# An antibody Fv against the H15 domain of histone H1

A phenylalanine set among lysines on an exposed helix was the most distinctive residue of this site on the H15 domain of histone H1 from Euphorbia esula. All structures and outcomes described here came from computational prediction, and none was tested experimentally.

Target sequence: SHPSFFEMISDAISTLKERTGSSQYAINKFVEDKHKQLPSNFRKLLLFHLKKLVASGKLVKVKNSFKLPS

Starting Fv: VH: QVQLVESGGGVVRPGRSLRLSCAASGFTFSSYDMNWVRQAPGKGLEWVAYIESDGSYKYYRDSVKGRFTISRDDSKNTLYLQMNSLRTEDTAVYYCAREPSLFLGGDWGGYAFDVWGLGTTVTVSS VL: DIVMTQSPLSLSVTPGEPASISCRSSQSDLDDDGDIFVDWYLQKPGHSPQLLIYLADSRASGVPDRFSGSGSGTEYTLKISRVEAEDVGVYYCMQQLYLPPTFGQGTKLEIK

Modelled complex:
């Protein structure tokens, strides 16, 4: 099993600490490197969660990167 | 066995109130966001309201905002819909449906509204 | 609100023959020109809806492999490779990426 997508995404963004936020690619890679038991459709699920978290206000998208809300 | 069972429907006149309940069993209720969806006679499905797993966020379709209140009691594994100031256009079968929380880890079998209740009928007529 | 438009609104199919239902959304995710991801539900006569396909192409648990979903952007398709009598009912697509969640108007499938 694995932590929630919100927790994994939050950990990635917080750890990478990129000035303009973290790209989808960087988040995917970070999570895949850190967790070994991910679903086979992980990248599609991650994209879905990124979009849904932005739509619900739990994540902020700036251009092609993602940040945690202030 | 994962199950959702609605109750509390009935026949009422416009302007009156009803409270619907949705009893959950067979799963960890607090790990799921919950939705109400309704279906008017002979019509399609229409989403009504949403509540997050921890109760911190609620969202309503515009036509019911201010009249309906969604709530949950995790100690009783029960979802509620308080319907005030009922109108004839609220006549429908009301379903509850679960949706995995954004904070749910591990495998949970699916996304979207993966389990629906049996429905309870609300008729609003003069 | 995002409008989901299904086509056709009704189908009459000979048992063993394929069926195809399309669903179009009024907009895509404009930020990255990407998918809105639709889910598909079946409501059998006299029953509540049941999930068939989520995230456009993933089958829910227990759903036979004759059901498949595909699509991207604003256009999505549900296919049944060989229709059986138990497949009768009304099929709905839904998006729930953006609030409020919205359903298509439904496609009634009947057996000839």

Residues are numbered sequentially along each chain, without an antibody numbering scheme. At the start, that phenylalanine, target Phe48, lay against light-chain Phe37, Leu55 and Leu97. Acidic residues from both chains paired with target Lys44, Lys51, Lys52 and Lys58, while the heavy-chain CDR-H3 loop reached target Phe5, Phe6 and Leu53. Each variant was built on and compared with the best design so far, called the reference.

## Light-chain S58Y

With light-chain S58Y, predicted binding was probably weaker. The CDR-L2 serine had only grazed target Asn41, whereas tyrosine rested against both Asn41 and Lys44. Contacts shifted elsewhere, and the salt bridge from heavy-chain Glu99 to target Lys52 disappeared, which may have outweighed the added packing. The starting design remained the reference.

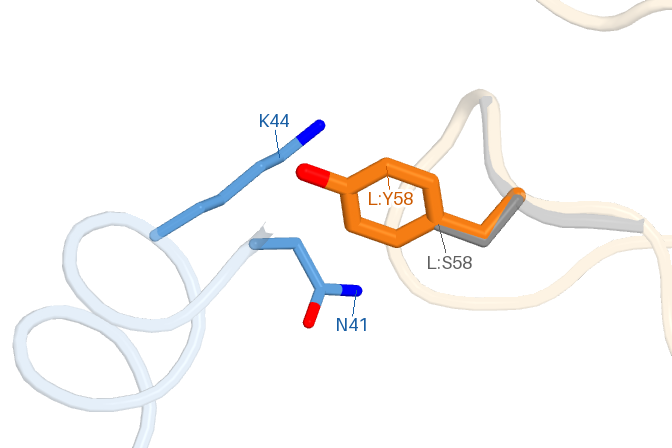
Light-chain S58Y beside target Asn41 and Lys44, with the old side chain gray, the new one orange and target residues blue. Dashes in these pictures mark polar contacts in a single prediction; the text follows the consensus of the predictions, so the two can differ.

## Heavy-chain F103G with light-chain D31Y

Combining heavy-chain F103G with light-chain D31Y left predicted binding essentially unchanged. Glycine gave up the CDR-H3 ring's contacts with target Phe6 and Lys58, while the CDR-L1 change traded contact with target Lys61 for Val54. The Fv shifted its pose, losing salt bridges to target Lys52 and Lys58 but gaining hydrogen bonds to Phe5 and Lys58. This rearrangement may have compensated for the missing ring. Neither change was kept.

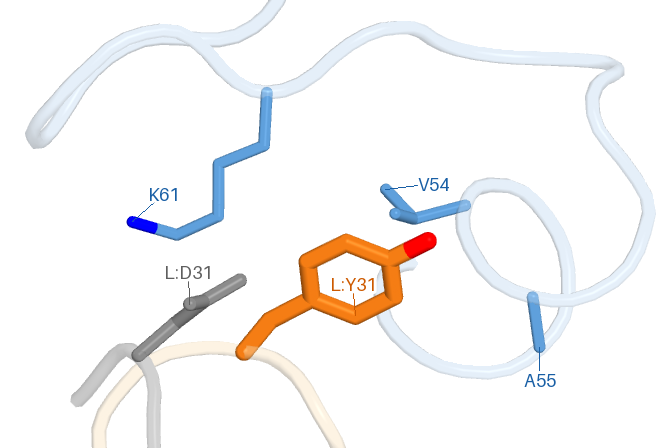
Light-chain D31Y with target Val54, Ala55 and Lys61.

## Heavy-chain G106S

Computed binding went down with heavy-chain G106S. Serine preserved the backbone hydrogen bond from this CDR-H3 position to target His2 and added packing against Ser1 and His2. However, heavy-chain Leu102 lost its packing with target Leu53, as did light-chain Asp29 with target Lys51. Glycine allows backbone shapes that are costly for other residues, so serine may have strained the loop. Glycine was retained.

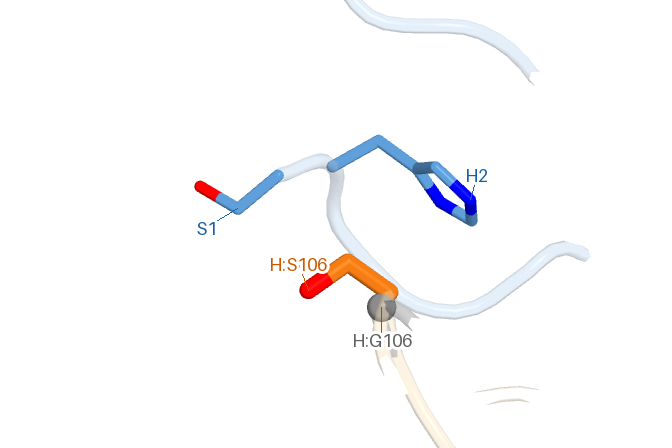
Heavy-chain G106S with target Ser1 and His2.

## Heavy-chain F103D with light-chain D57S

The modelled interaction got weaker when heavy-chain F103D accompanied light-chain D57S. The new aspartate only brushed target Ser4 and Phe6, where phenylalanine had lain against Phe6 and Lys58. In CDR-L2, serine replaced a salt bridge to target Lys44 with a hydrogen bond. Either the lost nonpolar contact or the lost charge pair could have been responsible, and both changes were discarded.

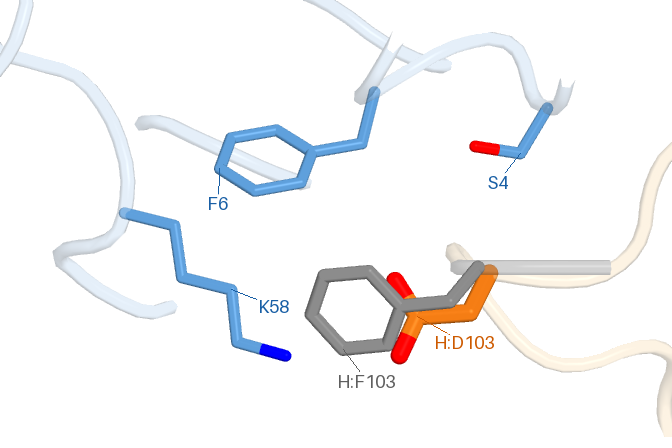
Heavy-chain F103D with target Ser4, Phe6 and Lys58.

## Heavy-chain L104G/G105P

Heavy-chain L104G/G105P improved predicted binding. Before and after, these CDR-H3 positions merely skirted target His2, Pro3 and Ser4. The gains arose nearby: heavy-chain Leu102, Phe103 and Trp108 picked up contacts with target His49, Leu53 and Met8, respectively, although heavy-chain Glu52 lost its salt bridge to target Lys58. A flexible glycine next to a constrained proline may have formed a turn that seated the hydrophobic neighbors better. The two changes entered the reference together, their separate contributions unknown.

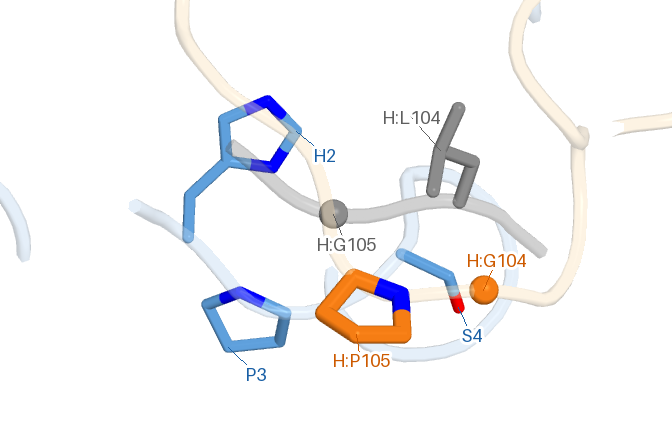
Heavy-chain L104G/G105P with target His2, Pro3 and Ser4.

## Heavy-chain G104H

Computed binding went up with heavy-chain G104H. Histidine, like glycine, made only glancing contact with target Ser4. Elsewhere, heavy-chain Trp108 exchanged target His35 for Leu45, and light-chain Asp35 lost a backbone hydrogen bond to target Lys51. The histidine's own contacts did not explain the gain, which may have come through loop shape. This variant became the reference.

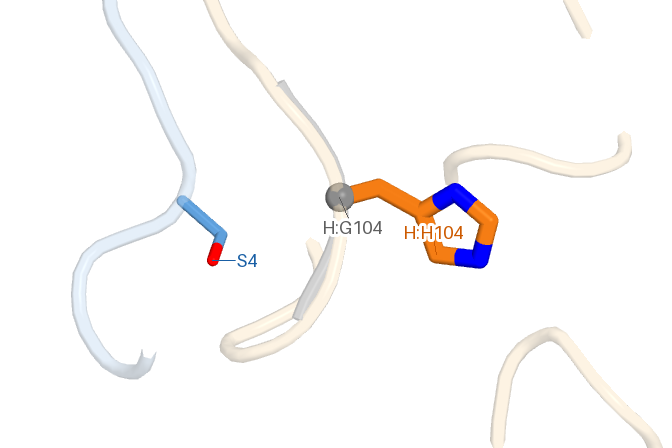
Heavy-chain G104H with target Ser4.

## Heavy-chain G110S

Predicted binding was slightly stronger after heavy-chain G110S. Neither residue at this CDR-H3 position made lasting contact with the target, though the hydrogen bond between light-chain Asp35 and target Lys51 returned. Serine may have steadied the loop by narrowing its backbone freedom. The change was carried forward.

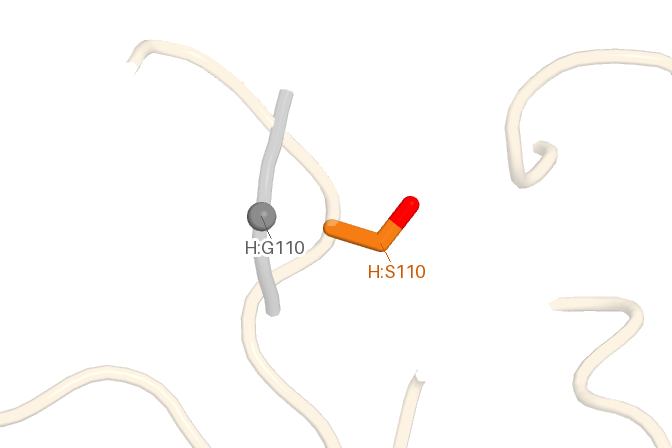
Heavy-chain G110S, with no target residue near enough to be drawn.

## Heavy-chain H104G

Returning to glycine through heavy-chain H104G left computed binding about the same. Contact with target Ser4 stayed marginal. Heavy-chain Phe103 gained a backbone hydrogen bond to that serine, while heavy-chain Leu102 lost one to target Phe6, among other exchanges that apparently balanced. Histidine's earlier advantage was thus not evident with heavy-chain Ser110 present, but the reference kept it.

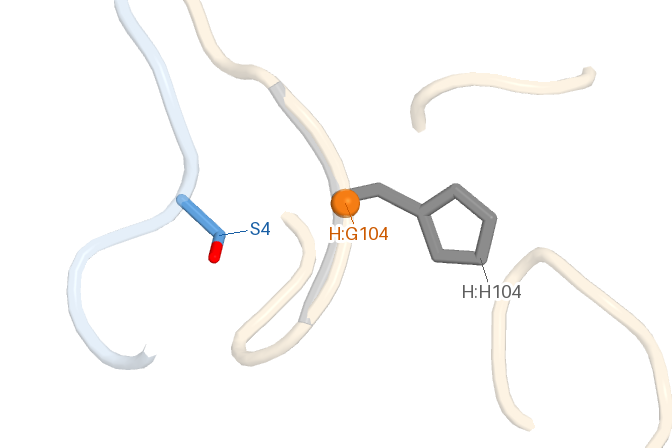
Heavy-chain H104G with target Ser4.

## Heavy-chain L102I

The modelled interaction held roughly steady with heavy-chain L102I. Isoleucine kept the CDR-H3 leucine's packing against target His49 and Leu53 and its backbone hydrogen bond with Phe6. It lost packing with target Lys52 but added a backbone bond to Phe5. Both isomers seemed to supply enough nonpolar surface, and leucine stayed in the reference.

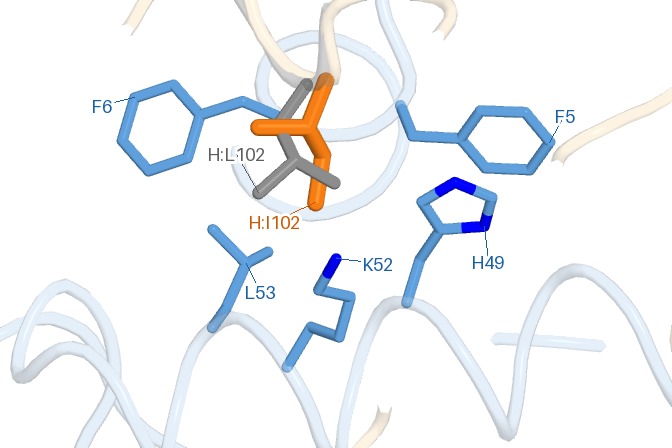
Heavy-chain L102I with target Phe5, Phe6, His49, Lys52 and Leu53.

## Heavy-chain H104L/Y111F

Predicted binding was reduced by heavy-chain H104L/Y111F. Leucine grazed target Ser4 as histidine had. Further along CDR-H3, phenylalanine preserved the tyrosine's ring contacts with target Phe5, Leu45 and His49, but the hydrogen bond to His2 vanished. The light chain also lost some packing with target Lys44 and Phe48. The missing hydroxyl was a plausible cause, though the paired changes prevented a firm assignment. Neither was adopted.

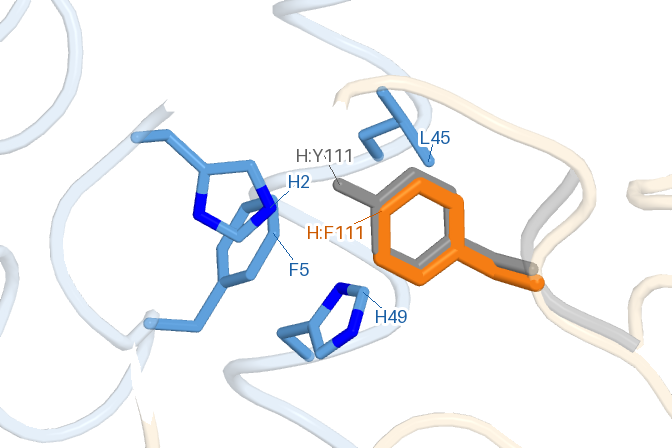
Heavy-chain Y111F with target His2, Phe5, Leu45 and His49.

## Heavy-chain S53Y

With heavy-chain S53Y, the modelled interaction got stronger. Neither serine nor tyrosine at this CDR-H2 position engaged the target consistently. Heavy-chain Leu102 gained a backbone hydrogen bond to target Phe5, while light-chain Asp35 lost its bond to target Lys51. The larger ring may have braced CDR-H3 from within the Fv, but the contacts did not establish a cause. This variant became the reference.

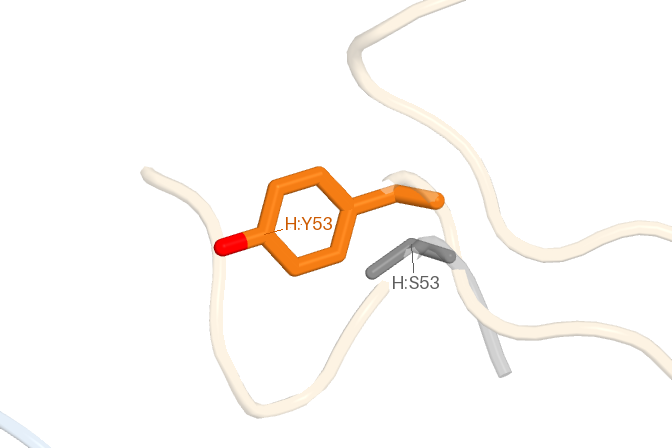
Heavy-chain S53Y, with no target residue close enough to appear.

## Heavy-chain F103L

Heavy-chain F103L left predicted binding about unchanged. Leucine still lay against target Phe6 and Lys58, though it lacked the ring's contact with Leu53. Heavy-chain Glu52 regained its salt bridge to target Lys58, while light-chain bridges to target Lys51 and Lys61 lapsed. A sizeable aliphatic side chain appeared able to stand in for the ring. The reference retained phenylalanine.

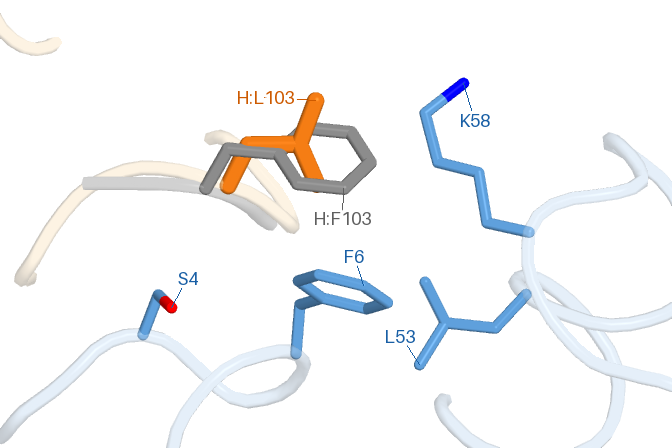
Heavy-chain F103L with target Ser4, Phe6, Leu53 and Lys58.

## Heavy-chain F103V

Computed binding went down sharply with heavy-chain F103V. Valine kept contact with target Phe6 and Lys58, lost Leu53 and added a backbone hydrogen bond to Ser4. Next door, heavy-chain Leu102 lost its bond to target Phe5 and its packing with His49. Valine had the same packing partners as the tolerated leucine, so these alone did not explain the drop. Its shorter, beta-branched shape may have distorted the loop's fit. The change was not kept.

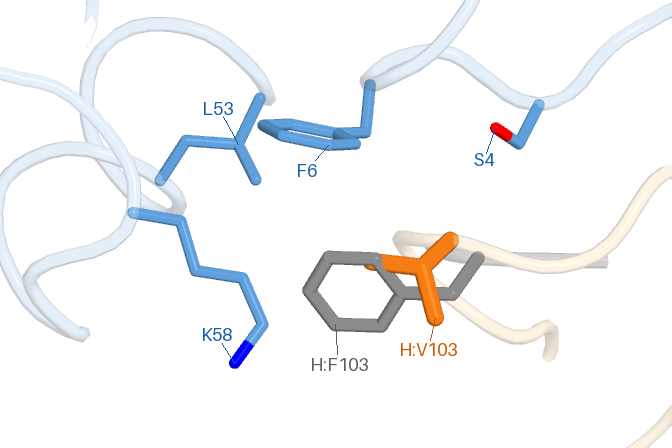
Heavy-chain F103V with target Ser4, Phe6, Leu53 and Lys58.

## Heavy-chain F103D

On its own, heavy-chain F103D made predicted binding far weaker. Aspartate formed a hydrogen bond to target His49 and a salt bridge with Lys58, but the ring's packing was gone. Heavy-chain Leu102 also lost its backbone bond to target Phe6 and its packing with Lys52 and Leu53. The new polar contacts apparently could not repay the cost of placing a charge against this nonpolar patch. The reference stood.

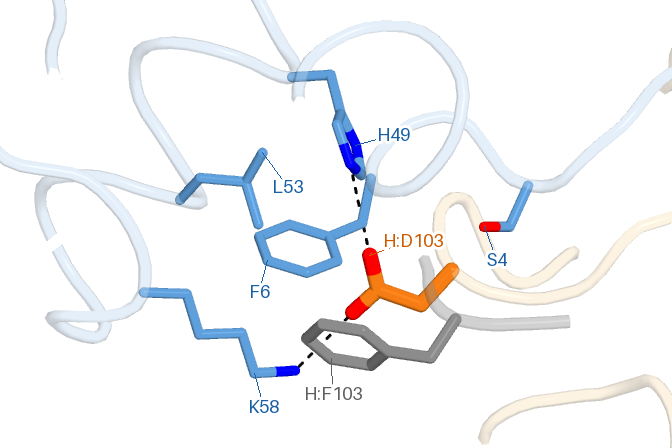
Heavy-chain F103D with target Ser4, Phe6, His49, Leu53 and Lys58.

## Heavy-chain S53Y/L104H/G105P/G110S

The best design overall carried heavy-chain S53Y/L104H/G105P/G110S and the original light chain. Its predicted binding was far stronger than that of the starting Fv, and its interface was modelled with confidence.

Final Fv: VH: QVQLVESGGGVVRPGRSLRLSCAASGFTFSSYDMNWVRQAPGKGLEWVAYIEYDGSYKYYRDSVKGRFTISRDDSKNTLYLQMNSLRTEDTAVYYCAREPSLFHPGDWGSYAFDVWGLGTTVTVSS VL: DIVMTQSPLSLSVTPGEPASISCRSSQSDLDDDGDIFVDWYLQKPGHSPQLLIYLADSRASGVPDRFSGSGSGTEYTLKISRVEAEDVGVYYCMQQLYLPPTFGQGTKLEIK

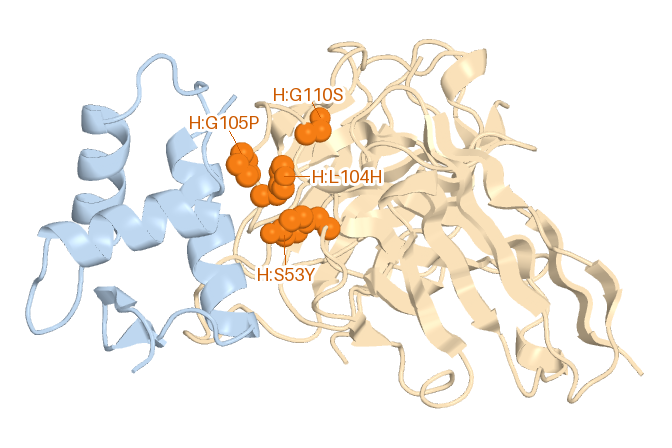
The whole final complex, with the target pale blue, the binder pale orange and side chains that differ from the start as orange spheres.

## What the predictions favored

The predictions favored a hydrophobic CDR-H3 beside acidic partners for the target's lysines. Heavy-chain position 102 accepted leucine or isoleucine against target His49 and Leu53, and position 103 suited phenylalanine or leucine against target Phe6 and Lys58. Heavy-chain Trp108 and Tyr111 covered target Phe5 and Leu45 with aromatic rings, while light-chain Phe37, Leu55 and Leu97 surrounded target Phe48. Light-chain Asp29, Asp31 and Asp57 and heavy-chain Glu99 paired with target Lys51, Lys61, Lys44 and Lys52, respectively, though none of these acids was varied alone.

Every retained change lay at a position with little or no target contact, suggesting that the gains came from supporting existing contacts. The predictions argued most strongly against valine or aspartate at heavy-chain 103. They also disfavored serine in place of heavy-chain Gly106, the heavy-chain H104L/Y111F pair and probably tyrosine at light-chain 58.